Reshaping a minibinder for a Clostridium DUF3783 protein

The starting design is a 94-residue minibinder that sits against its target, a DUF3783 domain-containing protein from an unclassified Clostridium, using a long loop and several strands. All structures and outcomes described here are computed predictions, not laboratory measurements.

Target sequence: MYKTVKKNVNKMILTYGLNENENKAIDNIKLGNTKLEHKIIEKSMVGNKLKDIVNGNISSNNSKNLPDEKVVLFNDVSEDELNKLIYNIKKSFDVKPIFAVITKTSCEWTFDYLLENLIDEREWFKKQQQNKK

Starting binder: MLKIYKPAYISDNWPNIKAARIENEDGRKYFVFRFEDGTLTFYLGDDLKATVEIDGELDEETLKEKAKEVVREVAKEYGYSEEDIEKIYELLEL

Modelled complex:
């Protein structure tokens, strides 16, 4: 049996590649009465692990020439909360970003590695939808 | 050794789709379970493994048992262990 020590919930939205207006829209998003912390992942940060970015333990790292993508990541957000947040964000944005969750697995990845995996996963799920049509 | 974990990406069809990412030395594949319009579909990578049409009233237990049967058939085909099967059940919420 695996036991975990209950910790403070750290609900957070992390963003990459958004413009100023899009980031302001994220700053204004609330979940009921709960204000969500927003952290912007800058290009200098892409070599940091997601868990370190969430905890604020960020070092300047090599900047890679990453694909020009917009990403919105959710930390410690329930499925019900996620559904509401994605709906509201989609209504505020003209260009749909990549949506993803930080998981037990992905929190150990650097952001640049995460982005490569997200693009690959998106392409695979797109292929599945096309085969259904 | 197989690595089995949940994809980070949230697809346009979430939450109607469940997936497990299965990785080994030869590469990676996604085992995908989808329930839409009374139909269960199962893919491993690009291969459609099963389609199950559900007529009339269907309880959740019957859906899960059918999905588990498909997972076991696929696992037998690819040589997945019982431990691997249990991980796939967990990730597909079976």
């Amino acid at each position: 049996m695996y036991k975990t020590v209950k910790k403070n919930v750290n609900k957070m939205i992390l963003t990459y590649g958004l413009n100023e207006n899009e980031n302001k829209a994220i700053d204004n998003i609330k979940l009921g009465n709960t204000k969500l912390e927003h952290k912007i992942i800058e290009k200098s940060m892409v070599g940091n692990k997601l868990k370190d970015i969430v905890n604020g333990n960020i070092s300047s790292n090599n900047s890679k020439n990453l694909p020009d993508e917009k990403v919105v990541l959710f930390n410690d957000v329930s499925e019900d909360e996620l559904n509401k947040l994605i709906y509201n964000i989609k209504k505020s944005f003209d260009v749909k970003p990549i949506f993803a969750v930080i998981t037990k697995t992905s929190c150990e990845w650097t952001f640049d590695y995460l982005l490569e995996n997200l693009i690959d996963e998106r392409e695979w799920f797109k292929k599945q939808q096309q085969n259904k049509k | 050794m197989l690595k089995i974990y949940k994809p980070a990406y949230i697809s346009d069809n979430w939450p109607n789709i469940k997936a497990a990412r299965i990785e080994n030395e030869d590469g990676r594949k996604y085992f995908v379970f989808r329930f839409e319009d009374g139909t269960l579909t199962f893919y491993l990578g690009d291969d459609l493994k099963a389609t199950v049409e559900i007529d009339g009233e269907l309880d959740e237990e019957t859906l899960k048992e059918k999905a588990k049967e498909v997972v076991r058939e696929v696992a037998k085909e690819y040589g997945y262990s019982e431990e691997d099967i249990e991980k796939i059940y967990e990730l597909l919420e079976l």

The binder's loop runs along a target strand, with Ala8 and Ile10 forming backbone hydrogen bonds to target Val101 and Phe99. Binder Tyr9 and Trp14 rest against target helices, while the binder's strands cover target Trp124 and Phe125. Each mutant below is made from, and compared with, the best design so far, called the template.

What happens with tryptophan in place of Tyr5 and asparagine in place of Asp46? The tyrosine lies against target Thr105 and Trp109, and the aspartate forms a salt bridge with target Lys127.

Prediction: The mutant ranks about the same, and the template stays. The larger ring meets the same partners. Asn46 gives up the salt bridge, while another appears between binder Lys18 and target Glu79.

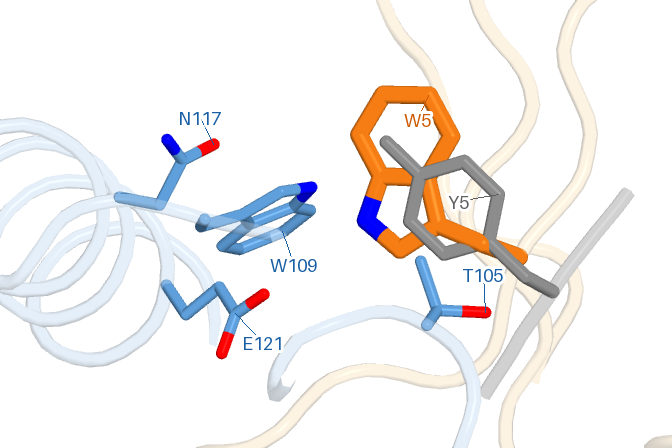
Tryptophan (new, orange) in place of Tyr5 (old, gray), with target Thr105 and Trp109 in blue. These views use one predicted model apiece and draw its polar contacts as dashes; the description keeps to bonds found in a majority of the models.

How does the loop respond to tyrosine in place of Ile10 and arginine in place of Ser11? Ile10 sits in a hydrophobic patch that includes target Phe74, Leu82, Ile86 and Val101, and Ser11 touches target Phe125.

Prediction: This mutant is predicted to bind worse. It cannot be placed reliably on the target, so there are no contacts to show whether one larger side chain or the combination is responsible.

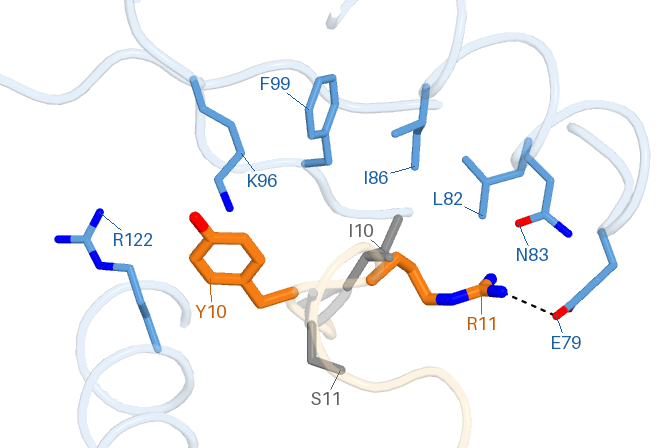
Tyrosine and arginine in place of Ile10 and Ser11, with target Leu82, Ile86 and Phe99.

What about glutamate in place of Ile10 and aspartate in place of Ser11, the same residues that meet the target's hydrophobic patch and Phe125?

Prediction: The acidic pair ranks worse, and its binding arrangement is uncertain. Burying a charge among nonpolar side chains is generally costly, which makes Glu10 a plausible cause, though it is not tested alone.

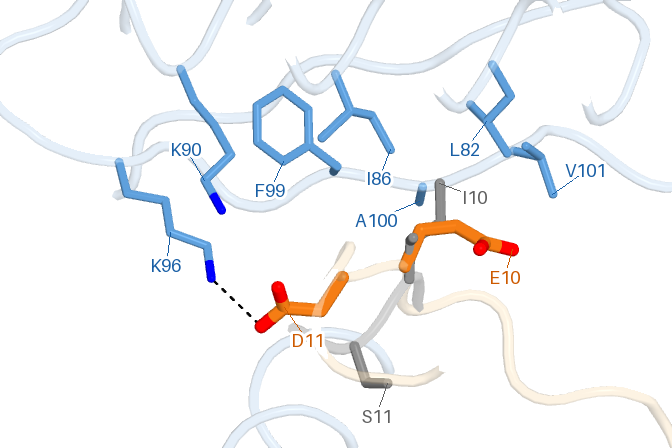
Glutamate and aspartate in place of Ile10 and Ser11, with target Leu82, Ile86 and Lys96.

What does threonine in place of Trp14 do? This loop tryptophan lies across Glu79, Leu82 and Asn83 on a target helix.

Prediction: The mutant is expected to be a weaker binder, and no dependable placement emerges. Threonine is probably too small to cover the helix surface as the broad indole ring does.

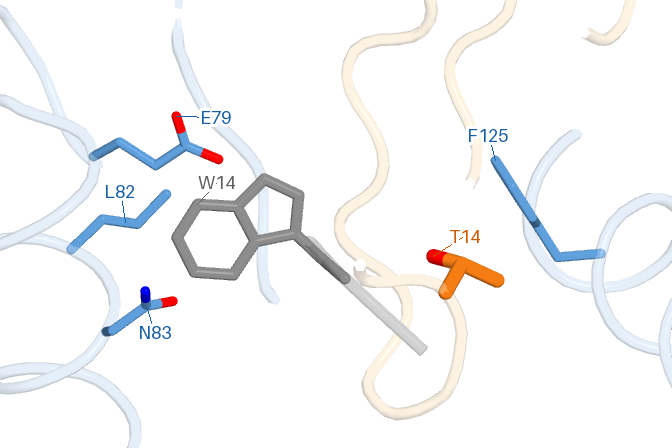
Threonine in place of Trp14, with target Glu79, Leu82 and Asn83.

How does arginine in place of Ala8 fare alongside tyrosine in place of Ile10? The Ala8 backbone hydrogen-bonds to target Val101 and Glu121, and Ile10 occupies the hydrophobic patch.

Prediction: The ranking is essentially unchanged, so the starting design remains the template. Arg8 forms a salt bridge with target Glu121 and reaches target Ser106 and Trp109, while binder Tyr5 loses its packing. Tyr10 keeps the backbone bond and part of the patch. Gains and losses may cancel, and tyrosine appears tolerable in this combination.

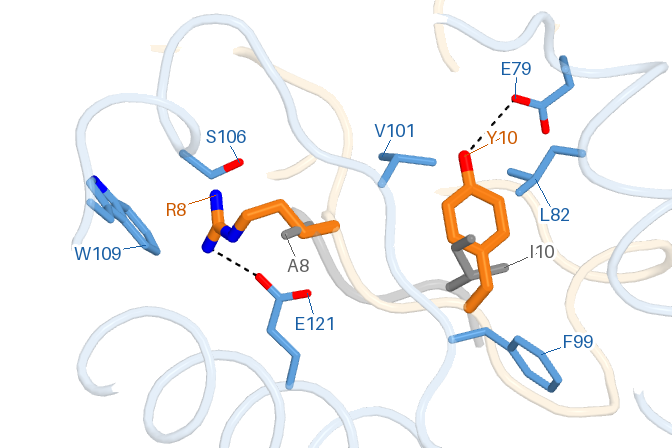
Arginine and tyrosine in place of Ala8 and Ile10, with target Leu82, Val101, Trp109 and Glu121.

What follows from serine in place of Ala8 and proline in place of Ser11? Ala8 engages the target through its backbone, and Ser11 rests on target Phe125.

Prediction: This mutant is predicted to bind better and becomes the template. Ser8 keeps the backbone bonds and adds hydrogen bonds to target Ser106 and the backbone of target Val101. Pro11 stays on target Phe125, although binder Ile17 and Ala19 lose touch with that ring. A small hydroxyl seems to suit this polar spot, and proline may stiffen the loop, but their effects cannot be separated.

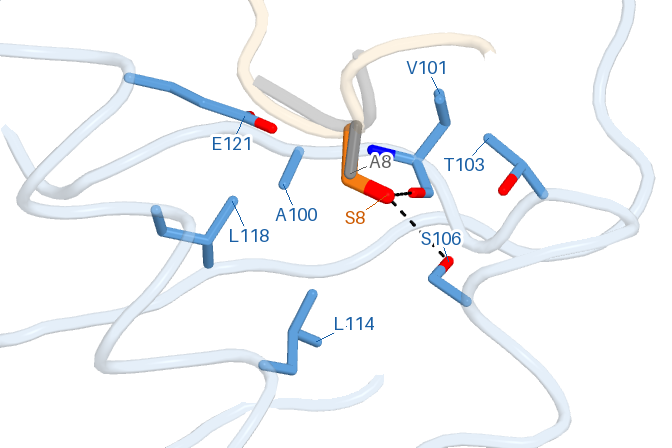
Serine in place of Ala8, with target Val101, Ser106 and Glu121.

What is the effect of leucine in place of Ile10 and glutamate in place of Pro15? Ile10 fills the hydrophobic patch, whereas Pro15 only grazes target Glu79 and Asn83.

Prediction: The pair ranks better, and both replacements carry forward. Leu10 keeps the backbone bond and contacts target Leu82, Phe99, Ala100 and Val101, but no longer Phe74 or Ile86. Glu15 hardly reaches the target. Leucine's shape may fit more comfortably, though the contacts do not explain the gain.

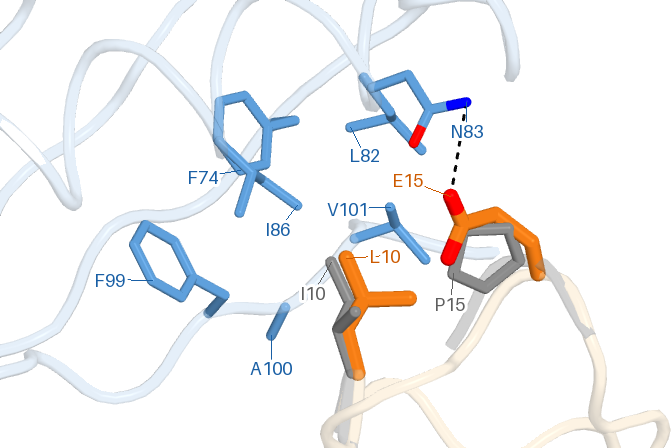
Leucine and glutamate in place of Ile10 and Pro15, with target Leu82, Asn83, Phe99 and Val101.

How about methionine in place of Tyr5, the strand residue lying against target Thr105 and Trp109?

Prediction: A stronger binder is expected, and Met5 joins the template. It touches the same target residues. Since tryptophan brought no evident benefit in an earlier paired mutant, a flexible nonpolar chain may settle against this target loop more easily than a rigid ring.

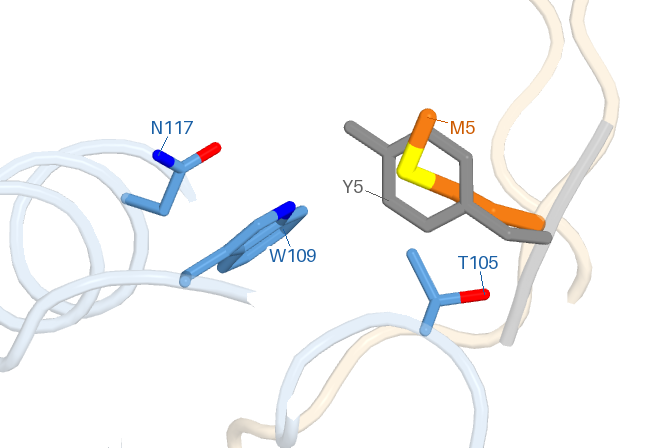
Methionine in place of Tyr5, with target Thr105 and Trp109.

What comes of combining glutamate in place of Asp12, phenylalanine in place of Trp14, arginine in place of Tyr43 and lysine in place of Gly45? Asp12 pairs with target Lys96, and Trp14 now reaches target Ile86 as well as its earlier partners. Tyr43 and Gly45 make only glancing contact.

Prediction: The combination ranks worse. Glu12 preserves the salt bridge and Arg43 meets target Trp124, but Phe14 falls short of target Ile86, and binder Arg34 loses its hydrogen bonds to target Gln128 and Gln129. Either loss could contribute.

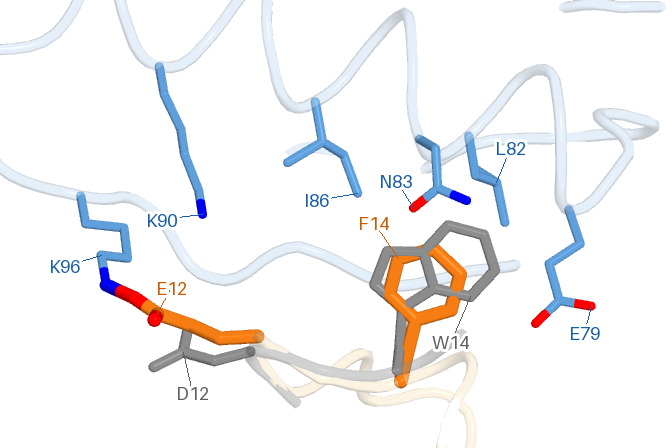
Glutamate and phenylalanine in place of Asp12 and Trp14, with target Leu82, Ile86 and Lys96.

What changes with proline in place of Asp46, a loop residue that at this stage just brushes target Asn131?

Prediction: Binding is expected to be similar, and the replacement is not kept. Pro46 settles against target Trp124, and binder Pro7 and Val32 also gain contacts. Extra touching evidently need not improve the ranking.

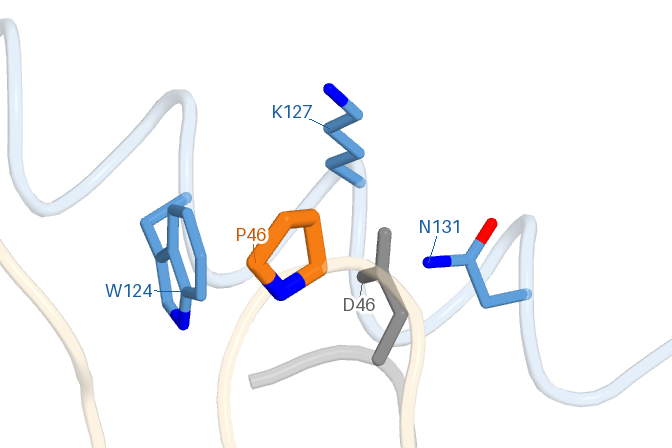
Proline in place of Asp46, with target Trp124, Lys127 and Asn131.

What happens with asparagine in place of Thr41, a strand residue with no lasting contact to the target?

Prediction: The mutant ranks better and becomes the template. Asn41 also stays clear of the target, so contacts offer no explanation. An indirect effect on the binder's own sheet is possible.

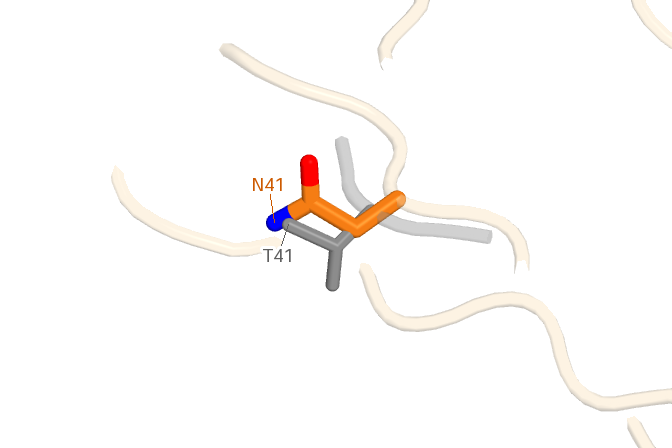
Asparagine in place of Thr41, with no target residue near enough to show.

How does the binder take arginine in place of Lys6, phenylalanine in place of Leu10, arginine in place of Lys18 and lysine in place of Arg21? Lys6 skims target Thr103, and Leu10 sits in the hydrophobic patch. Lys18 pairs with target Glu79, and Arg21 bonds to target Asn117 and Glu121.

Prediction: It is predicted to bind far worse. The salt bridges survive and Phe10 still occupies the patch, but binder Ser8 loses its side-chain hydrogen bonds and Met5 leaves target Thr105. The bulkier ring may nudge the loop out of position, though any of the replacements could be involved.

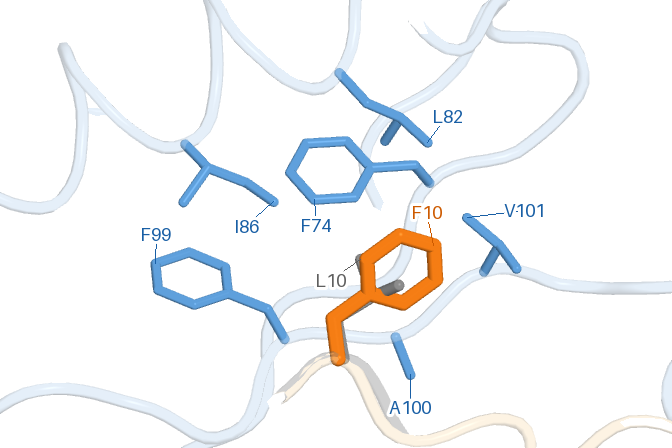
Phenylalanine in place of Leu10, with target Leu82, Ile86, Phe99 and Val101.

What about threonine in place of Pro7, arginine in place of Lys18, glutamine in place of Arg34 and arginine in place of Glu36? Pro7 touches the target only lightly. Lys18 and Glu36 form salt bridges with target Glu79 and Lys132, respectively, and Arg34 hydrogen-bonds to target Gln128 and Gln129.

Prediction: A much weaker binder is expected. Thr7 meets target Glu121 and Arg18 keeps its pairing, but Gln34 disengages, Arg36 cannot pair with the positive target Lys132, and binder Arg21 loses its salt bridge to target Glu121. Losing these polar links together is the likely reason.

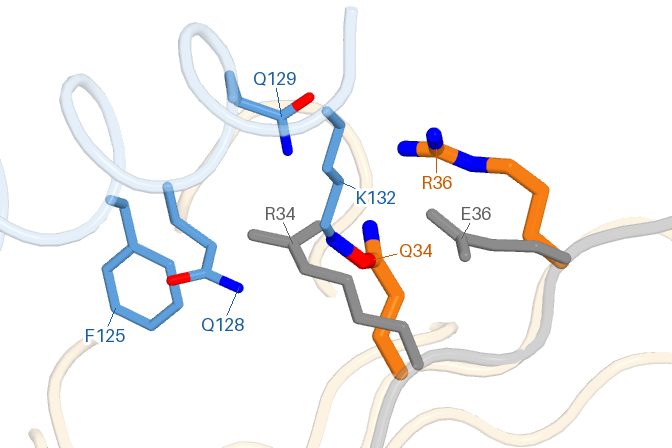
Glutamine and arginine in place of Arg34 and Glu36, with target Gln128, Gln129 and Lys132.

What does isoleucine in place of Val74 do? This residue lies in a binder helix and has no persistent target partner.

Prediction: The mutant ranks level with the template and is set aside. Ile74 makes no stable contact either, consistent with a mild change outside the interface.

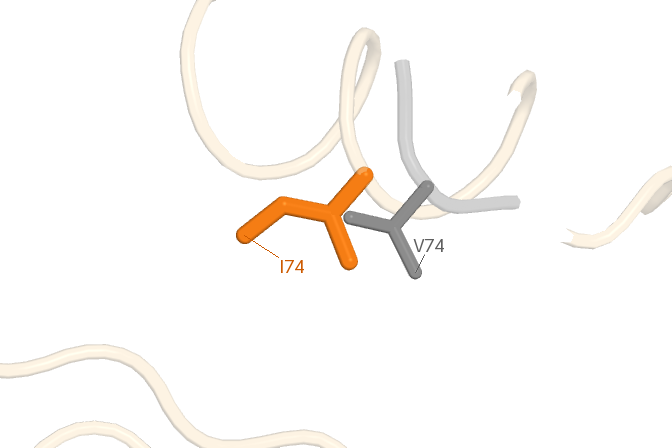
Isoleucine in place of Val74, with no target residue close enough to draw.

What results from alanine in place of Lys6, arginine in place of Ser8, and aspartate in place of both Glu15 and Gly45? Ser8 hydrogen-bonds to target Val101, Ser106 and Glu121, while the others only skim the surface.

Prediction: This mutant ranks far worse. Arg8 lies against target Val101 and Thr103 but retains only the backbone-to-backbone bond, and the other new residues remain peripheral. Losing serine's hydrogen bonds is a likely cause. Arginine seemed tolerable here earlier, but it then replaced alanine, which had no hydroxyl to lose.

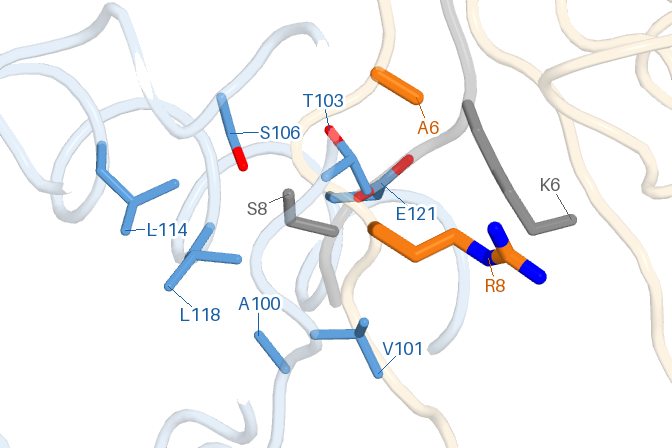
Alanine and arginine in place of Lys6 and Ser8, with target Val101, Thr103 and Ser106.

How does a mutant fare with proline in place of Lys6, lysine in place of Leu48, serine in place of Asp55 and valine in place of Leu91? Lys6 grazes target Thr103, and the rest have no regular target contact.

Prediction: It is predicted to bind better, and all four replacements are kept. Pro6 rests on target Thr103, Lys48 brushes target Lys133, and Ser55 and Val91 stay off the interface. Binder Pro7 also meets target Phe125, and binder Asp46 gains a backbone hydrogen bond with target Lys133. Proline may help preshape the loop, but no single replacement can be credited.

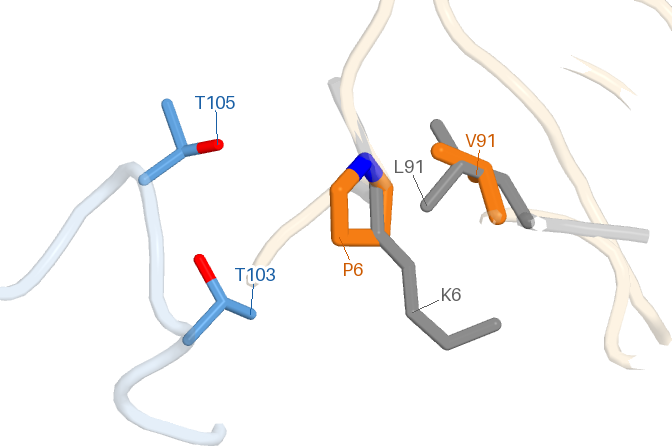
Proline and valine in place of Lys6 and Leu91, with target Thr103 and Thr105.

That mutant is the best design overall, and it ranks far better than the start.

Final binder: MLKIMPPSYLPDNWENIKAARIENEDGRKYFVFRFEDGTLNFYLGDDKKATVEISGELDEETLKEKAKEVVREVAKEYGYSEEDIEKIYEVLEL

Its accumulated replacements are Met5, Pro6, Ser8, Leu10, Pro11, Glu15, Asn41, Lys48, Ser55 and Val91.

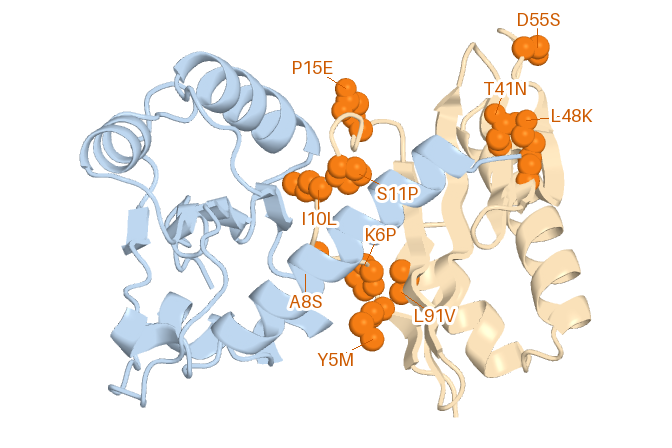
The final complex, with the target pale blue, the binder pale orange and side chains that differ from the start as orange spheres.

Against this target, the predictions favor a binder loop that pairs its backbone with target Phe99 and Val101. The preferred loop has a small hydrogen-bonding serine at position 8, a medium aliphatic leucine at 10 and a broad tryptophan at 14, with prolines at 6 and 11 that may steady it. Flexible methionine at 5 suits target Thr105 and Trp109. Binder Tyr9 also packs extensively, though it is never varied.

Around that core, the favored design covers target Trp124 with binder Tyr30 and Val32 and matches the target's charges. Acidic residues at binder positions 12 and 36 face target lysines, basic ones at 18 and 21 face target glutamates, and binder Arg34 reaches target Gln128 and Gln129.

The predictions disfavor shrinking binder position 14, making 10 and 11 acidic, disturbing the hydrogen bonds of Ser8, and stripping the polar links at 34 and 36. Most of these lessons come from combined replacements, so the clearest single-residue preferences are methionine over tyrosine at 5, tryptophan over threonine at 14, and the unexplained advantage of asparagine at 41.